User: A phenylalanine on a helix of my target, a NIPSNAP domain-containing protein from Gemmatimonadota, meets both the framework and CDR3 of a nanobody.

Target: MKTIHTSLAACLVIAAASGITETAGAQASTRAYREGSVIQVSYIRTKPGMFDRYMQYLDGPYKTNLEAQKAAGIVLDYGIYASDPRTPTDHDILLTVVYKNWGALDNLADRSDAIVNRALQSTPEQRAQQFIDRGAMRESLGSRTYQQLLLK

Starting nanobody: QVQLQESGGGLVQAGGSLRLSCAASGRTSILQTMGWFRKAPGKEREFVAAIYLKSGKTYYADSVKGRFAFSRDNAKNTVYLQMNSLKPEDTAVYYCVAAIGSFDSLLGLLDNEYWGQGTQVTVSS

This is the structural model for those sequences.
């Protein structure tokens, strides 16, 4: 007597739920874009007359560090861009560092410490003093991390 | 994203104390260093204190050494700045900062730090 269980209806509900999971997978493939790398952008405003001095720093220890991380495959690429036009409150330099994905940023220090220490041959205390001394050349306006999106 | 939220600023008499807090949220596992900078009117942004999160090693500007004490609660991703014996020249907006990268502090070579929005500290004479 009991068609009350309606096993077919329960199977249909399960199939609908399974179809939701299949639909979700299909919808991911129909986007107009794909995810690329992850890029950290740092916003720098050089102080009056200090642009060339800051560029000398970038050509020295900054480059040495990033080239070592690039050689080890930790950093995919990096960039330095001048902004135009400049205003008293805007950055005039962008610094970019490219990583493979968001996971590449996890535990970054553990993967890079020996590489950077060897490349620079300086102590953390010396680097902290260098950061303080750079305050005469530039103001750091902060950083932001972006997900690259690539169109088809 | 990494987000930094400061608290604990306010008005205090000279000789008094305040405790600043900074809570980090989001992808905090990428952070290696946290610390404090300050900006007073008409002055440039100035380093105050920093802590390397892994080792707990701390750094202080000479102007605050002995008066300010940095501490942390790694379980809460929060750092603190205990400010004692405050002087009118300590009046500033205090910014929490954090950085990623190899063992470098906020004071590392890459200029890749995150900034909070700031909290005002005013010390009356």
């Amino acid at each position: 007597m009991k068609t009350i269980h309606t096993s077919l209806a329960a199977c249909l509900v399960i199939a609908a739920a399974s179809g939701i999971t299949e639909t979700a997978g299909a919808q991911a493939s129909t986007r107009a874009y794909r995810e690329g790398s992850v890029i950290q952008v740092s916003y720098i405003r050089t102080k009056p007359g200090m642009f060339d001095r800051y560029m000398q720093y970038l050509d020295g220890p900054y480059k040495t560090n990033l080239e070592a991380q690039k050689a080890a495959g930790i950093v995919l690429d990096y960039g330095i861009y001048a902004s135009d036009p400049r205003t008293p409150t805007d950055h005039d330099i962008l610094l970019t560092v490219v990583y493979k994905n968001w996971g590449a940023l996890d535990n970054l220090a553990d993967r890079s410490d020996a590489i950077v220490n060897r490349a620079l041959q300086s102590t953390p205390e010396q680097r902290a003093q260098q950061f303080i001394d750079r305050g005469a050349m530039r103001e750091s306006l902060g950083s932001r991390t972006y997900q690259q999106l690539l169109l088809k | 994203q990494v987000q930094l939220q400061e608290s604990g600023g306010g008005l205090v008499q000279a000789g008094g104390s305040l405790r600043l807090s900074c809570a980090a949220s989001g992808r905090t596992s990428i952070l290696q260093t946290m610390g404090w900078f300050r900006k007073a009117p008409g002055k440039e942004r100035e380093f105050v204190a920093a802590i390397y999160l892994k080792s707990g090693k701390t750094y202080y500007a000479d102007s605050v050494k002995g008066r300010f004490a940095f501490s942390r609660d790694n379980a809460k991703n929060t750092v603190y700045l205990q400010m004692n014996s405050l002087k009118p020249e300590d009046t500033a907006v205090y910014y929490c900062v954090a950085a990623i990268g190899s063992f470098d502090s906020l004071l590392g070579l890459l200029d890749n730090e995150y900034w909070g929005q700031g909290t005002q500290v005013t010390v009356s004479s």

How should I read edits to this binder?

Reply: Every gain, loss or neutral effect is a computed estimate rather than a measurement, as is every structure. Each step is made on the running best and compared with it. Numbering is sequential along each chain, not by an antibody scheme.

User: What do L106K, L109N and E113Q do in CDR3?

Reply: They are predicted to be damaging. Binder Leu109 originally rests against target Tyr57, Pro61, Leu120 and Arg127, binder Glu113 hydrogen-bonds to target Ser140, and binder Leu106 has no steady partner. The variant cannot be placed reliably. Lost hydrophobic packing is plausible, but no edit is isolated.

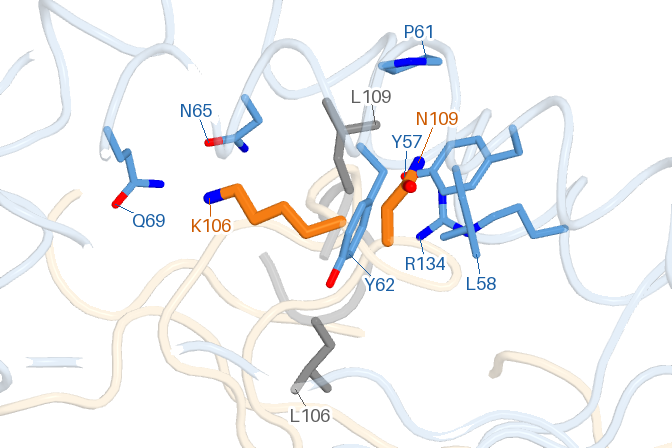
L109N and L106K are overlaid on the earlier pose near target Tyr57, Pro61 and Tyr62, with old side chains gray, new ones orange and target residues blue. Here and below, any dashes link polar atoms that lie close in one sampled model; the text follows the consensus of the predictions, so the two can differ.

User: And I30V in CDR1?

Reply: Predicted binding is reduced. Binder Ile30 touches target Leu105. Valine is a carbon smaller and may fall short, though its placement is uncertain.

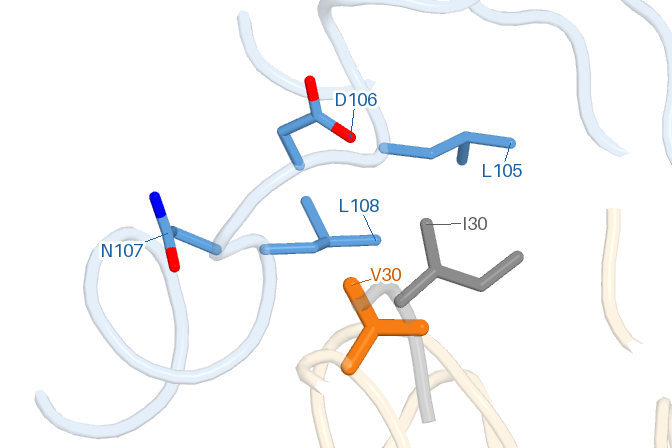
I30V is shown with target Leu105, Asp106, Asn107 and Leu108.

User: What about Q32I in CDR1, with D104Y and N112L in CDR3?

Reply: The predicted effect is negative. Binder Gln32 meets target Ala109, binder Asp104 grazes target Arg127, and binder Asn112 lies against target Gln40. More hydrophobic replacements may suit these surroundings poorly, but their contacts are unresolved.

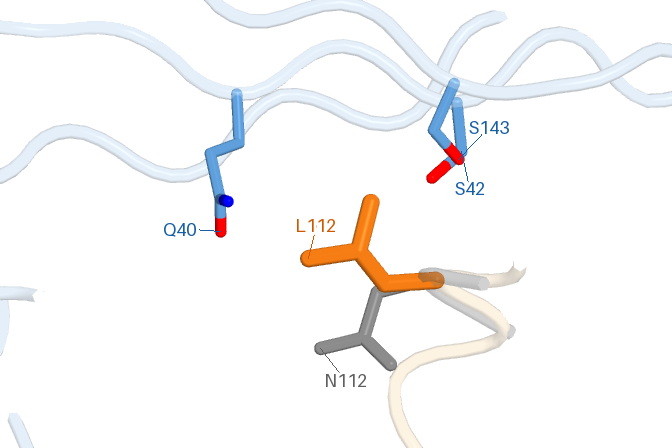
N112L appears beside target Gln40, Ser42 and Ser143.

User: How do K57D, I100K and L106I fare?

Reply: This step is predicted to be damaging. Binder Lys57 in CDR2 forms a salt bridge with target Glu125, which aspartate could repel. In CDR3, lysine adds charge where binder Ile100 meets target Gln40. Without a dependable structure, both explanations are tentative.

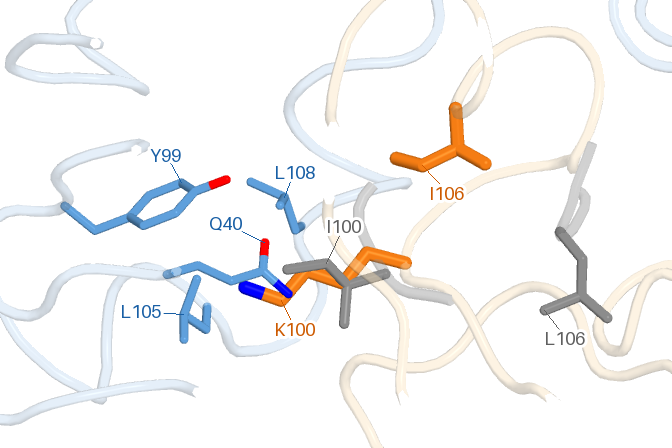
L106I and I100K are overlaid on the earlier pose near target Gln40, Tyr99, Leu105 and Leu108.

User: What does Q32N do?

Reply: It is predicted to be tolerated, with binding about unchanged. The shorter amide still reaches target Ala109. Elsewhere, binder Asp104 gains packing against target Arg127, while binder Arg45 loses its hydrogen bond to target Ser140 and binder Glu113 leaves target Phe131. The starting design remains the running best.

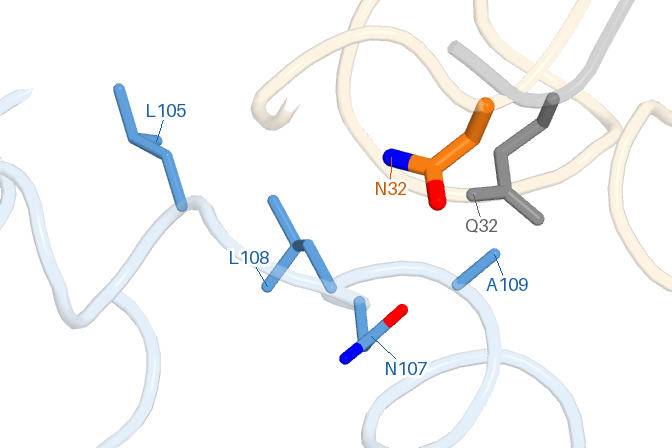
Q32N is shown with target Leu105, Asn107, Leu108 and Ala109.

User: And L110I in CDR3?

Reply: Predicted binding is reduced. Binder Leu110 nestles against Tyr62, Asn65 and Leu66 on a target helix. Isoleucine branches nearer the backbone and may fit less well, although the new arrangement is uncertain.

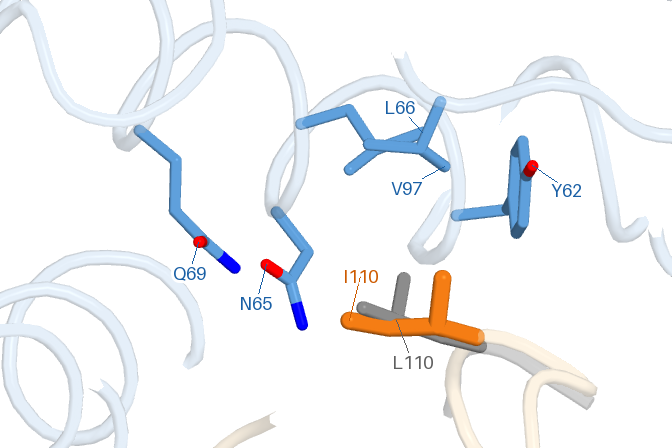
L110I appears among target Tyr62, Asn65 and Leu66.

User: What happens with R27L, S102T and L109Y?

Reply: Their predicted effect is negative. Binder Arg27 in CDR1 lies against target Trp102 and pairs with target Asp106, a salt bridge leucine cannot make. In CDR3, Ser102 only brushes the target, while tyrosine might crowd the space Leu109 fills. No trustworthy pose separates these possibilities.

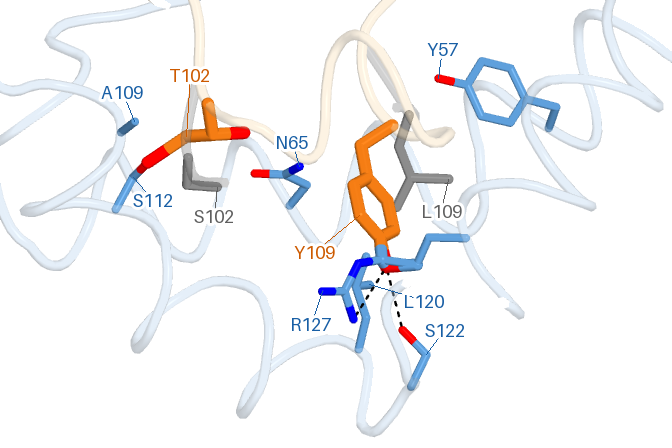
L109Y and S102T are shown with target Tyr57, Ala109, Leu120 and Arg127.

User: How about L110Y?

Reply: It is predicted to be damaging, and its contacts cannot be assigned. Since isoleucine also fares worse, the site by target Tyr62 and Leu66 seems to select for leucine's shape.

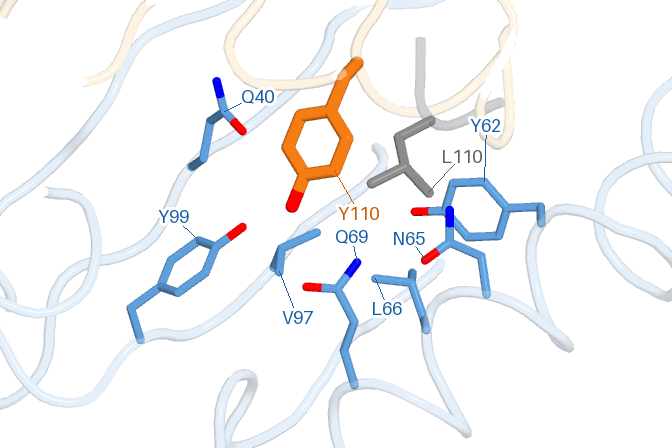
L110Y is overlaid on the earlier pose near target Tyr62, Asn65 and Leu66.

User: And G101L in CDR3?

Reply: Predicted binding is reduced. Binder Gly101 skims target Leu108 and Ala109. Leucine may lack room or restrict the loop's backbone, but the variant's position is unclear.

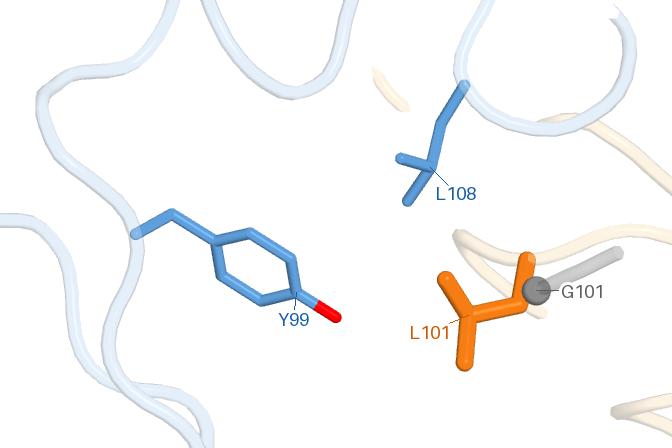
G101L appears beside target Tyr99 and Leu108.

User: What comes of G108R, D111E and E113Q?

Reply: The predicted effect is strongly negative. Binder Gly108 hydrogen-bonds through its backbone to target Arg134, and binder Asp111 forms salt bridges with target Arg134 and Arg138. Adding arginine and neutralizing binder Glu113 may make CDR3 a poorer match for this basic patch, though no reliable structure shows it.

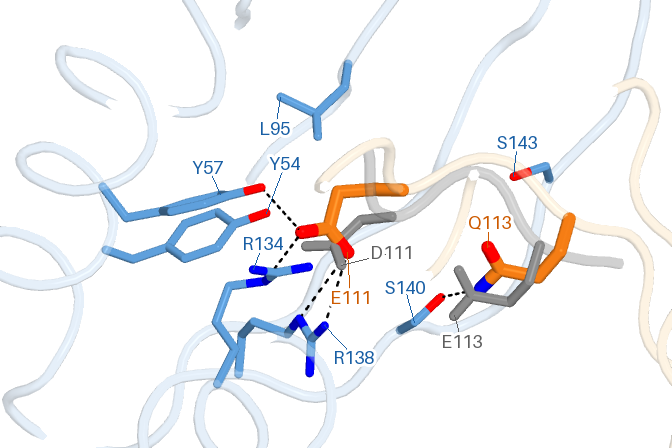
D111E and E113Q are shown with target Tyr54, Arg134, Arg138 and Ser140.

User: What about L31I in CDR1, Y52D in CDR2 and L107W in CDR3?

Reply: Predicted binding is greatly improved, making this the running best. Binder Leu107 touches target Ala128 and Phe131; tryptophan keeps only Phe131, while binder Phe103 gains target Ala128 and Ile132. Binder Asn112 loses its backbone hydrogen bond to target Gln40.

Broader aromatic coverage of the helix may explain the gain. Binder Ile31 and Asp52 have no steady target partners but could shape the loops, so the credit belongs to the set.

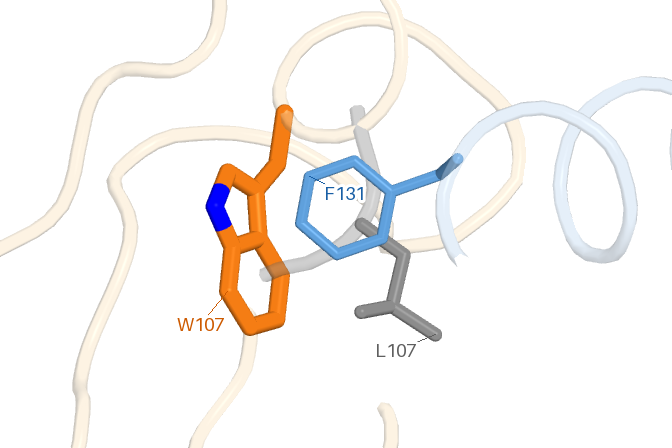
L107W is shown by target Phe131, with the old binder overlaid on the new pose.

User: What does Q32N do on this background?

Reply: Here it is predicted to be advantageous, and it joins the running best. Both amides touch target Ala109, so the contacts explain neither the gain nor its absence earlier.

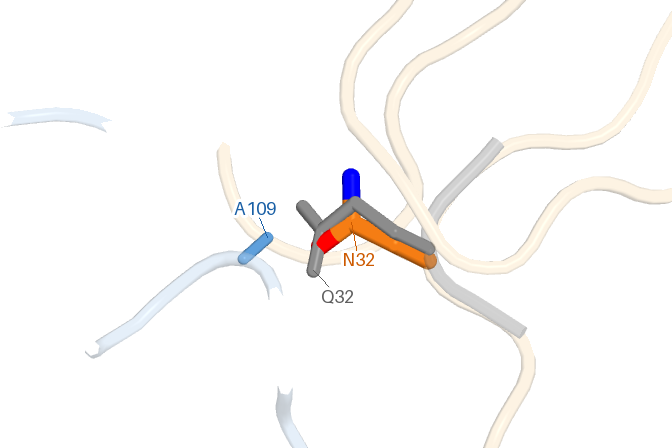
Q32N appears beside target Ala109.

User: And I100R, D111Q and N112M?

Reply: Together they are predicted to be severely damaging. In the running best, binder Ile100 meets target Leu108, binder Asp111 pairs with target Arg138, and binder Asn112 hydrogen-bonds to target Gln40. The new pose is uncertain, but putting charge beside a leucine and removing those polar partners could all contribute.

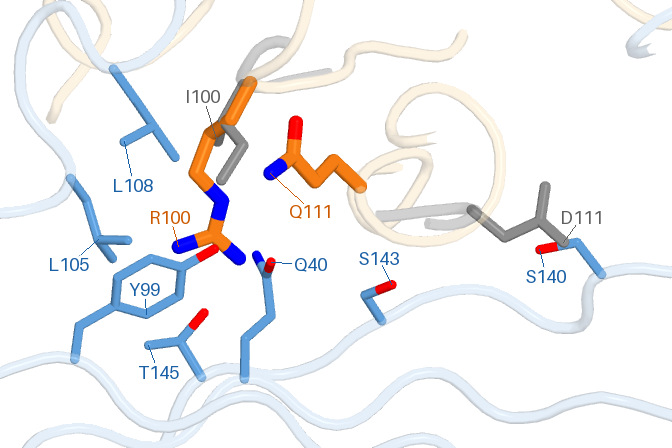
D111Q and I100R are overlaid on the earlier pose near target Gln40, Leu108, Ser140 and Ser143.

User: How do S102N, L110A and D111E fare?

Reply: Predicted binding is reduced. Binder Asn102 preserves the hydrogen bond to target Asp113, and binder Glu111 forms salt bridges with target Arg134 and Arg138. However, alanine gives up leucine's packing against target Tyr62 and Leu66, and binder Leu109 leaves target Val116. Lost hydrophobic contact is a likely cause, though not an isolated one.

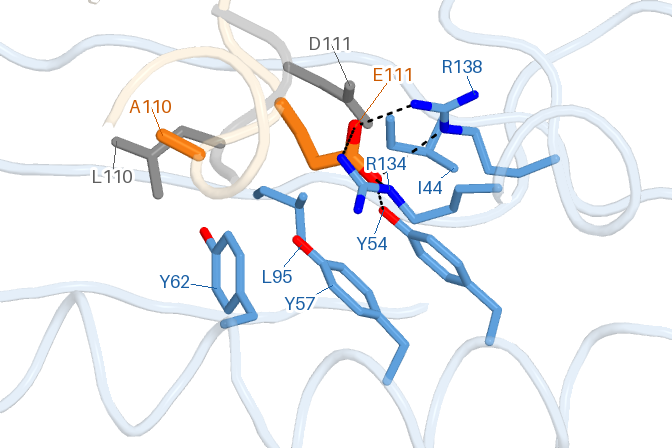
D111E and L110A are shown with target Tyr54, Tyr62, Arg134 and Arg138.

User: What about S29T, W107V and E113S?

Reply: The predicted effect is strongly negative. Binder Thr29 in CDR1 keeps the hydrogen bond to target Asp106 and adds a backbone one to target Asn107. But binder Val107 moves to target Pro61, Tyr62 and Asn65, binder Leu110 meets target Phe131, and binder Ser113 lacks glutamate's bond to target Ser140. Binder Leu109 also loses its bond to target Tyr57, suggesting an unfavorable rearrangement of CDR3.

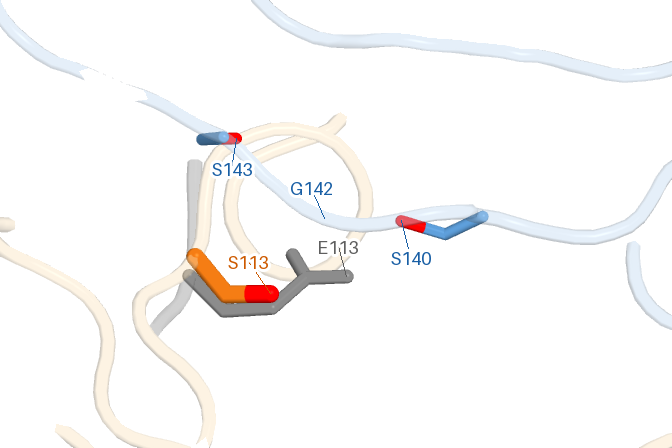
E113S appears with target Ser140, Gly142 and Ser143.

User: And G108I?

Reply: It is predicted to be damaging. Isoleucine retains the backbone bond to target Arg134 and adds packing against target Arg127, Ala128 and Phe131. Yet binder Tyr59 loses target Ala128, and binder Phe103 loses target Ile132. The added bulk may displace more useful contacts.

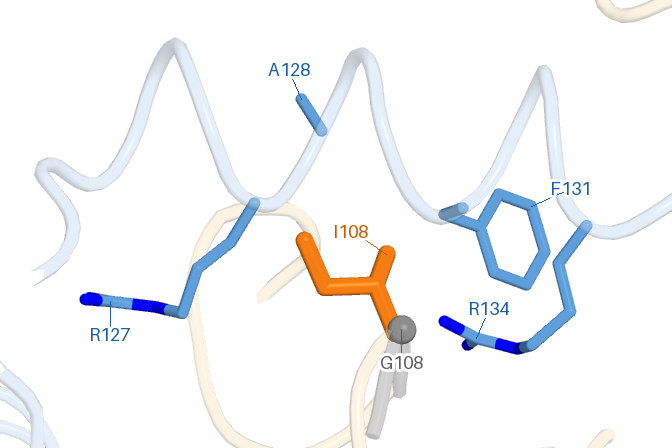
G108I is shown among target Arg127, Ala128, Phe131 and Arg134.

User: What does D104S do?

Reply: Predicted binding is reduced. Serine keeps aspartate's contact with target Pro124 and its backbone bond to target Arg127, but no longer reaches target Ala128. Binder Arg45 also loses its hydrogen bond to target Ser140. Either loss might matter.

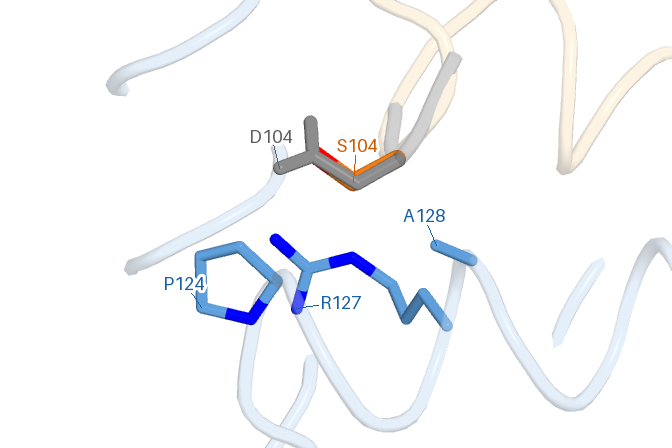
D104S appears with target Pro124, Arg127 and Ala128.

User: Which design is best overall?

Reply: The one carrying L31I, Q32N, Y52D and L107W. Its predicted binding is greatly improved over the start, and its interface is modelled with confidence.

Final nanobody: QVQLQESGGGLVQAGGSLRLSCAASGRTSIINTMGWFRKAPGKEREFVAAIDLKSGKTYYADSVKGRFAFSRDNAKNTVYLQMNSLKPEDTAVYYCVAAIGSFDSLWGLLDNEYWGQGTQVTVSS

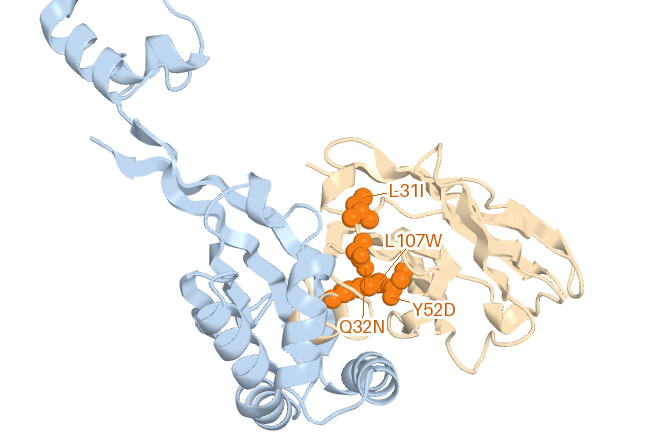
The whole final complex shows the target in pale blue, the binder in pale orange and the changed side chains as orange spheres.

User: What does this target want from a binder?

Reply: The predictions favor a CDR3 that covers the target's helices with hydrophobic side chains and meets its strands with polar ones. That means aromatic binder Phe103 and Trp107 around target Phe131, binder Leu109 by target Val116 and Leu120, and binder Leu110 against target Tyr62 and Leu66. Along the strands, binder Asp111, Asn112 and Glu113 partner target Arg138, Gln40 and Ser140, respectively. Of these positions, only 110 is tested alone.

Around that core, they favor binder Ile30, Asn32 and Asp104, and the best design keeps salt bridges from binder Arg27, Glu44, Arg45, Lys54 and Lys57. They disfavor bulk at binder Gly101 and Gly108, reshaping binder Leu110, and combinations that strip CDR3 of its acids or hydrophobic packing.